Interviewer: The target is a PTS EIIA type-2 domain-containing protein from Mammaliicoccus.

Target sequence: MNKNLFHEIQTKNTLYQDVIKEIGHQLKKDNTIKSHDNYFQEVLSREKDGNIEIFPEVILPHIQSENILETTIYLIKGKNDLIKWHNKPLKLIVLLNLKPNEDPEVLIEIQTFMRNLAEESYVETLIK

Starting nanobody, numbered sequentially along its chain: QVQLVESGGGLVQPGGSLRLSCAASGFNFILLDMYWVRQAPGKGPEWLSHMELLGVSTKYTDSVKGRFTISRDNAKNTLYLQMNSLKPDDTAVYYCVAQEPFRTSKYYWGQGTQVTVSS

Modelled complex:
């Protein structure tokens, strides 16, 4: 996987909202987003646009906005305990941060990854 | 609840143009593979054009290539089909179709909009 695009995180946080705050802080620290507060609000409001659960215990929160300076995908798992989202445990969070007008080659890489997520065996390799 | 609503159909003379719109709601629009499909009376469905997820690329069947253009407006969650140089053979009900990248066996269909090309 492209190391500039894909980031693997094991977090000690056990609540989804706290995980998003942790990631937003890291993204702001790395200058990959403009505003931490806008990032948090954009990610949490994403659920209003549709269901983010793609498999049991696997969610794909995703945003595209002017707040995103660099496109990233975060693969997030709980370190000791599973992360809770709406009181349900999660095995994996796939967090997509997409800048506007991204390079077609980057979009193709993301497309390939997203099509692989349609395969349960591939998703299991990400969970392990 | 997910919904696709087509509009912009109507009666047009040969050689004319129409622009179809498909308003999507309840989907994450940027992650959808989206299609335009038409069905003429007494015929099976013809898959005309494909906009790949994230807007990576577009594809057309030979019968419409060069005359029809698929496009999208992510801010409005809307897919378009610009149809130029229309022929009587283009007469059909036109459907907007969406497919989620993680459930490749499930297609969501709009209700369709009628396009009639006649003198």

Designer: Every structure and binding outcome here is a prediction from a modeled interface, not a measurement.

Interviewer: What happens with R103S, in the nanobody's CDR3?

Designer: It brings a large predicted loss. The arginine only grazes target I54, yet with serine the complex can't be modeled confidently. So light a contact doesn't explain a loss of this size.

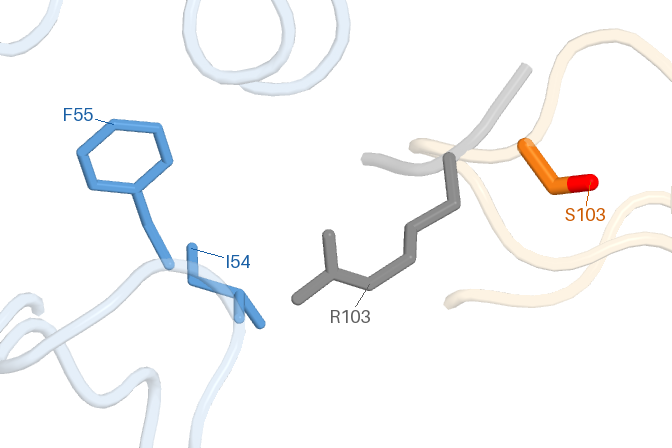
R103S is shown near target I54 and F55, with the old side chain gray, the new one orange and the target's residues blue. These views use one predicted model apiece and draw its polar contacts as dashes; the text goes by what most predictions agree on, which may be fewer bonds.

Interviewer: And L31R, in CDR1?

Designer: Predicted binding is much weaker. The leucine rests against H62, on a strand of the target, while the arginine candidate has no reliable pose. A long, charged side chain probably suits that spot less well than a compact hydrocarbon.

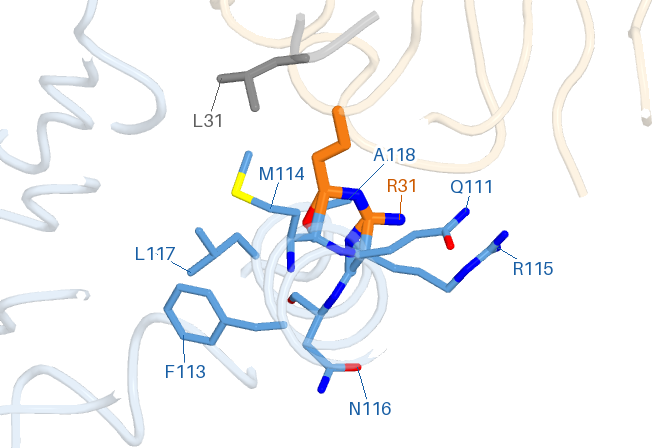
L31R is shown with target residues including Q111, M114, R115 and A118.

Interviewer: What about D33W, also in CDR1?

Designer: That is a large predicted loss. The aspartate forms a salt bridge with R115 on a target helix. Tryptophan removes the negative charge and adds a bulky ring, and either could be why no clear binding arrangement emerges.

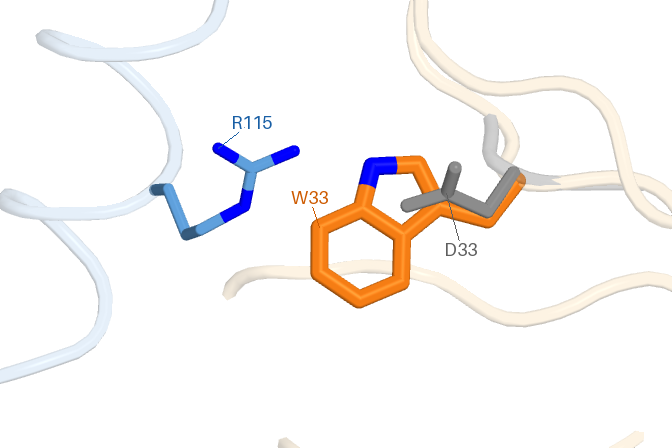
D33W is shown beside target R115.

Interviewer: How does L54Y fare in CDR2?

Designer: Much weaker binding is predicted. The leucine lies against the target's helical residues I110 and Q111. Tyrosine is longer, more rigid and tipped with a hydroxyl, so it may not fit the same space, though the candidate's placement is too uncertain to show a clash.

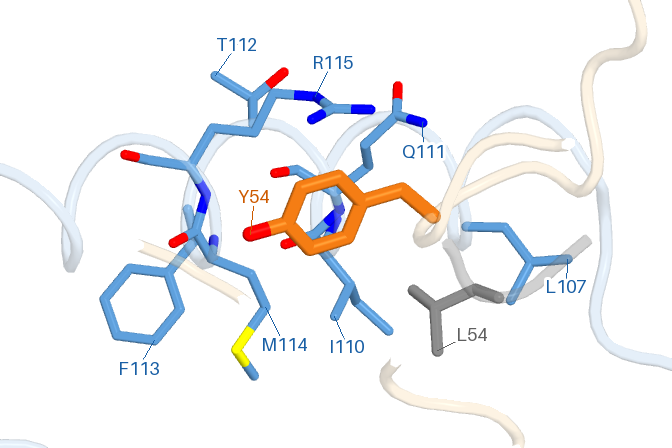
L54Y is laid onto the earlier design's pose, near target L107, I110, Q111 and M114.

Interviewer: Back at position 33, what does D33Q do?

Designer: It gives a predicted loss, milder than with tryptophan, and again no dependable pose. Glutamine can form hydrogen bonds, but being neutral it cannot replace the salt bridge to target R115. Together, these swaps suggest that the negative charge matters.

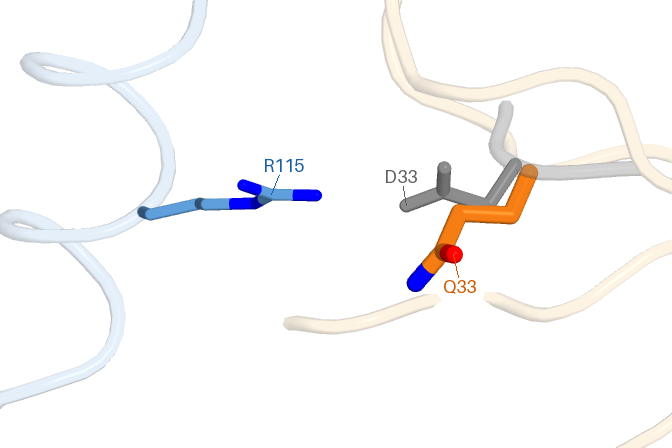
D33Q is shown beside target R115.

Interviewer: What comes of V56Y, in CDR2?

Designer: Predicted binding is weaker. Valine nestles against L107, I108 and Q111 on the target helix, whereas the tyrosine candidate can't be placed with confidence. The ring may be too big for a spot that a short, branched side chain fills.

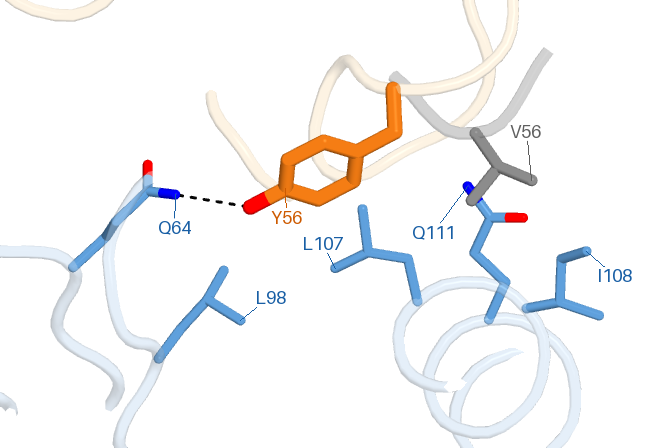
V56Y is shown with target residues including L107, I108 and Q111.

Interviewer: And R103I?

Designer: A predicted loss, though smaller than with serine. Isoleucine might seem a natural partner for target I54, which the arginine brushes, but the model yields no trustworthy complex. Hydrophobic character alone apparently can't stand in for arginine.

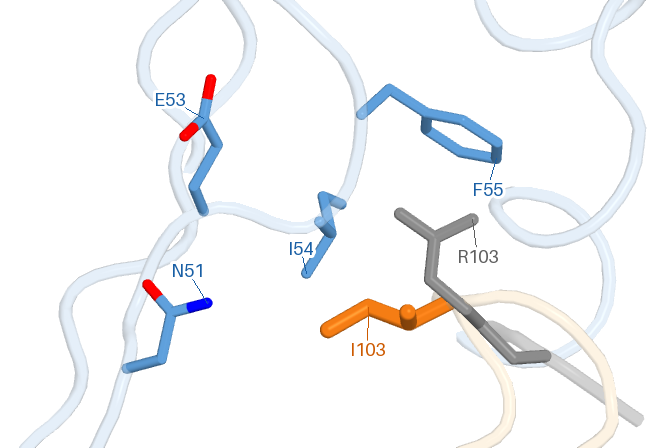
R103I is shown near target N51, E53, I54 and F55.

Interviewer: Next door in CDR3, what about F102L?

Designer: Binding is predicted to weaken. The phenylalanine sits in a hydrophobic patch formed by the target's loop residues I54 and L60 and its helical M114 and L117. Leucine is also hydrophobic but lacks the broad, flat ring, which may be why its pose is uncertain.

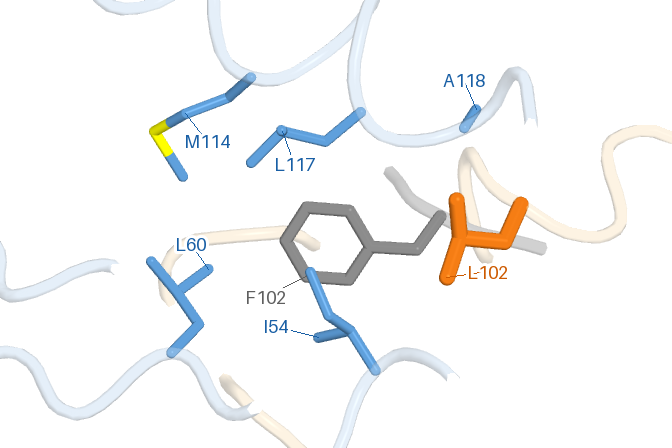
F102L is shown among target I54, L60, M114, L117 and A118.

Interviewer: How does V56T compare?

Designer: Predicted binding is essentially unchanged. Threonine has nearly valine's shape, and it keeps the packing on target L107 and Q111. It loses I108 but adds a hydrogen bond to Q111, while binder E52 gains a salt bridge to target R115. These changes seem to balance, and the swap is not kept.

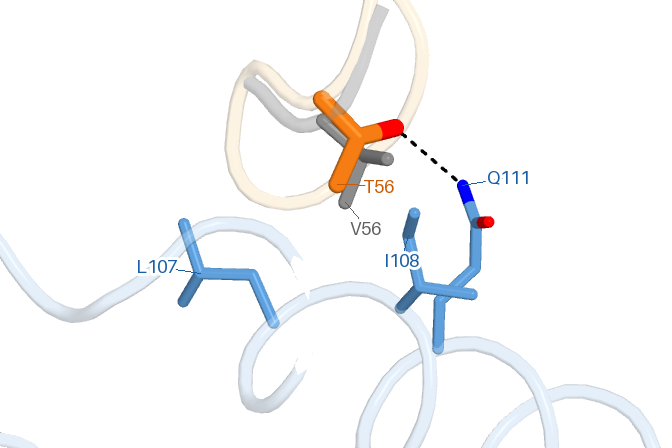
V56T is shown against target L107, I108 and Q111.

Interviewer: What does R103Q give?

Designer: Weaker predicted binding. The light touch on target I54 goes, and glutamine finds no lasting partner. Binder N28 picks up a hydrogen bond to the backbone of target N51, evidently without making up the difference. Arginine's reach or charge may matter, since serine, isoleucine and glutamine are all shorter and neutral.

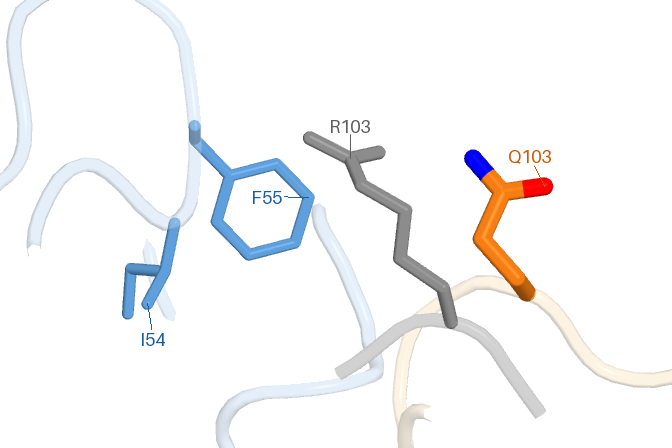
R103Q is shown near target I54 and F55.

Interviewer: And F27Y, in CDR1?

Designer: The result is a predicted loss. Phenylalanine makes only glancing contact with target D49, and adding a hydroxyl leaves the binding arrangement unresolved. The contacts offer no clear reason.

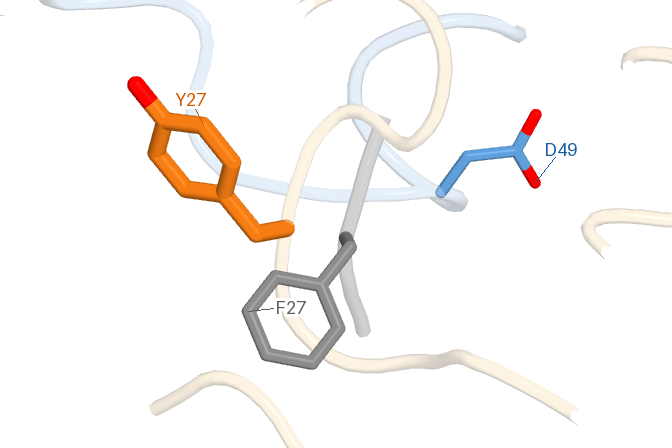
F27Y is shown near target D49.

Interviewer: What happens with V56R?

Designer: Predicted binding falls sharply. Valine's packing on target L107, I108 and Q111 gives way to no convincing pose. With threonine tolerated and both tyrosine and arginine disfavored, this position seems to need a small side chain.

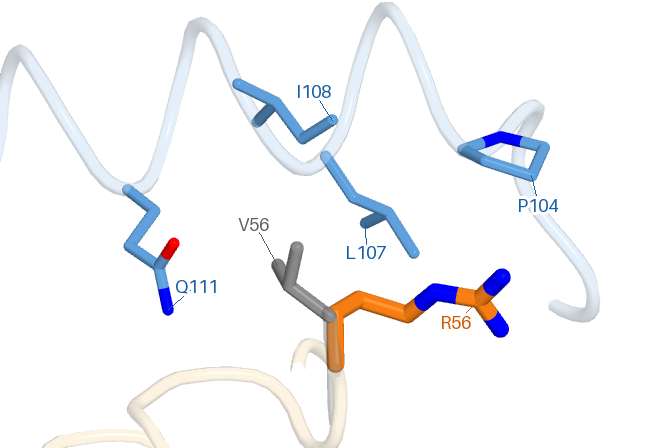
V56R is shown with target P104, L107, I108 and Q111.

Interviewer: How about N28S, in CDR1?

Designer: Predicted binding is stronger. Asparagine packs against target R46 and H62 and hydrogen-bonds to H62. Serine keeps both the bond and the packing with H62, but no longer leans on R46. The shorter polar side chain may fit more easily, although the contacts alone don't show why it helps. This becomes the best design so far.

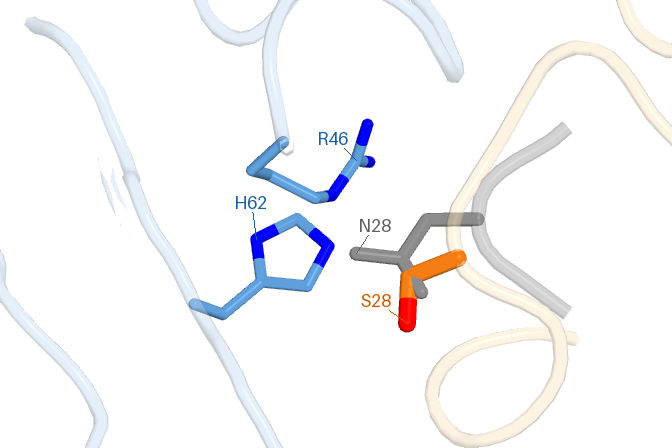
N28S is shown beside target R46 and H62.

Interviewer: With S28 in place, what does F102A do?

Designer: It produces a predicted loss. In the best design so far, phenylalanine contacts target I54, L60 and L117. Alanine still touches I54 and L117 but loses L60, and a methyl group presumably covers too little of that hydrophobic patch.

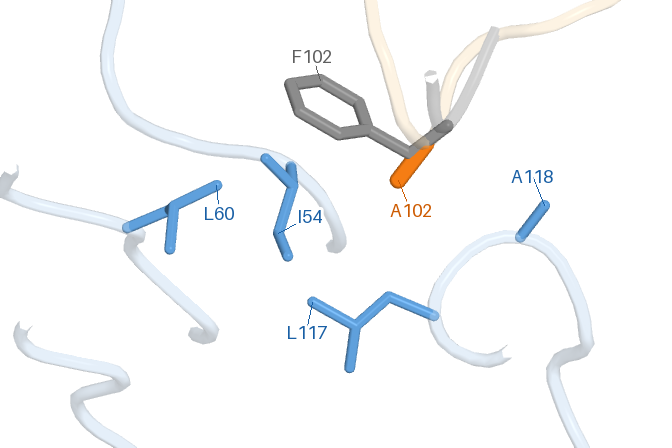
F102A is shown among target I54, L60, L117 and A118.

Interviewer: And T104P, further along CDR3?

Designer: That is a predicted gain. Threonine hardly reaches A118 on the target helix, while proline packs against it. Proline's nonpolar ring suits alanine, and it may also stiffen the loop in a useful shape. Elsewhere, binder L31 gains contact with target L60, while binder L53 and L54 lose their packing on target R115 and Q111, respectively. The best design so far now carries N28S and T104P.

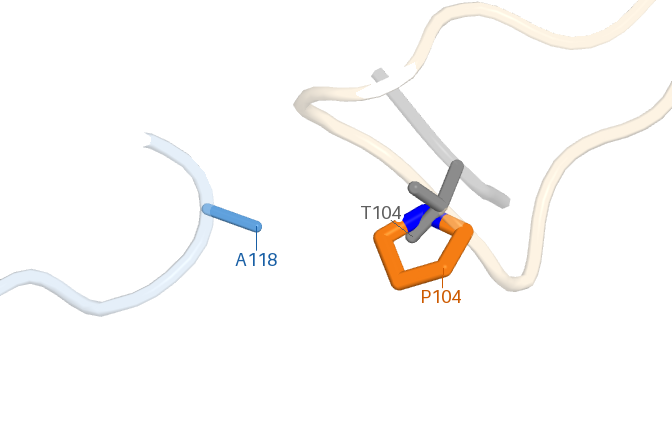
T104P is shown beside target A118.

Interviewer: On that background, what comes of F102Y?

Designer: Stronger binding is predicted. Phenylalanine here contacts target I54, F55, L60 and L117, and tyrosine retains only I54 and L117, so the contacts don't account for the gain. The aromatic ring is preserved, and its hydroxyl might sit comfortably toward the water, but that is conjecture. F102Y joins the best design so far.

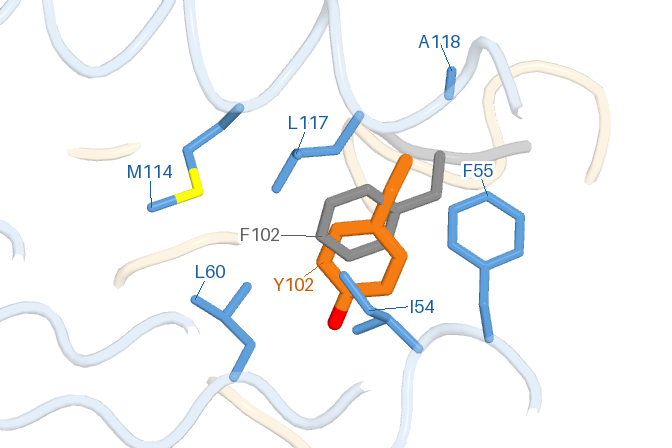
F102Y is shown among target I54, F55, L60, M114, L117 and A118.

Interviewer: What about Y102R?

Designer: There is a large predicted loss. In place of tyrosine's packing on target I54 and L117, arginine hydrogen-bonds to their backbones and touches I54, F55 and A118. Binder L53 regains contact with target R115, but binder E52 loses its salt bridge to that residue. Binder L54 also comes away from target L107, and binder P101 from target M114. The new bonds probably can't repay putting a charge on a hydrophobic patch and unsettling the rest of the interface.

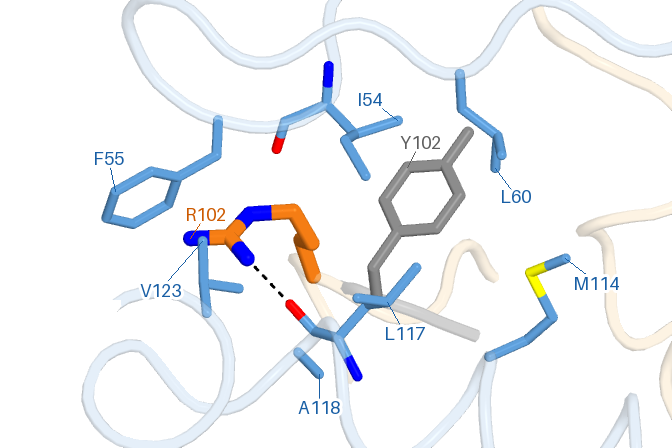
Y102R is shown with target residues including I54, F55, L117 and A118.

Interviewer: And Y102A?

Designer: Predicted binding is far weaker. Alanine keeps target I54 but loses L117. Binder L31 parts from target M114, binder P101 parts from target R115, and binder R103 loses a hydrogen bond to the backbone of target I54. Binder L53 gains packing on target R115, apparently to little effect. The ring seems both to cover the patch and to brace its neighbors.

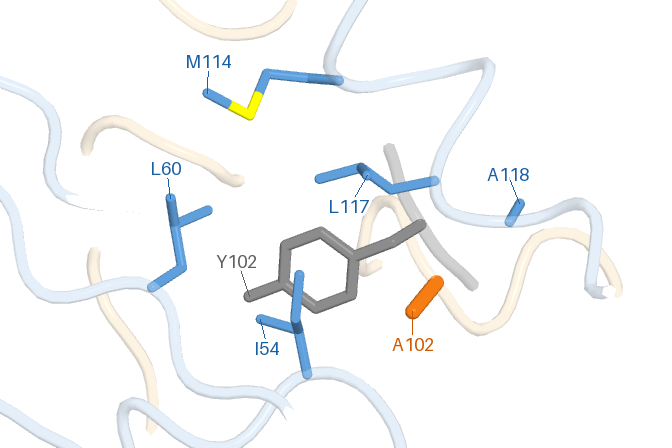
Y102A is shown among target I54, L60, M114, L117 and A118.

Interviewer: Which design comes out best overall?

Designer: The one combining N28S, T104P and F102Y. Its predicted binding is much stronger than the starting nanobody's, and its interface is modeled with confidence.

Final sequence: QVQLVESGGGLVQPGGSLRLSCAASGFSFILLDMYWVRQAPGKGPEWLSHMELLGVSTKYTDSVKGRFTISRDNAKNTLYLQMNSLKPDDTAVYYCVAQEPYRPSKYYWGQGTQVTVSS

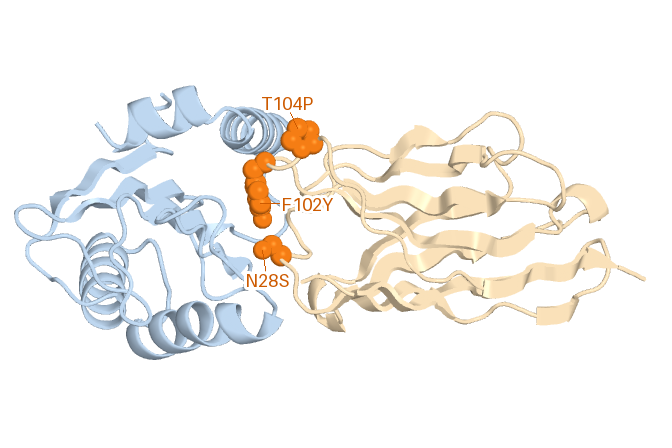
The whole final complex is shown with the target pale blue, the binder pale orange and the side chains that differ from the start as orange spheres.

Interviewer: So what does this target want from a binder?

Designer: In CDR3, the predictions favor an aromatic ring at binder position 102, preferably tyrosine, against target I54 and L117. They favor arginine at 103, a residue that hydrogen-bonds to the backbone of target I54 in the final model, and proline at 104 against target A118.

Along the target helix, they favor a negative charge at binder position 33 to pair with R115. Binder E52 also pairs with R115 and bonds to Q111, though no swap tests it. Leucine is favored at 54, against target L107 and I110, and small, branched valine or threonine at 56, against L107. Around target H62, the preference is for leucine at binder position 31 and a small polar serine at 28, which in the final model bonds to both H62 and R46.

The predictions argue against losing the charge at 33 or the arginine at 103, replacing the ring at 102, putting arginine at 31 or 56, and putting tyrosine at 27, 54 or 56. Extra hydrogen bonds alone don't ensure a predicted gain here, and the size and character of each side chain appear to matter more.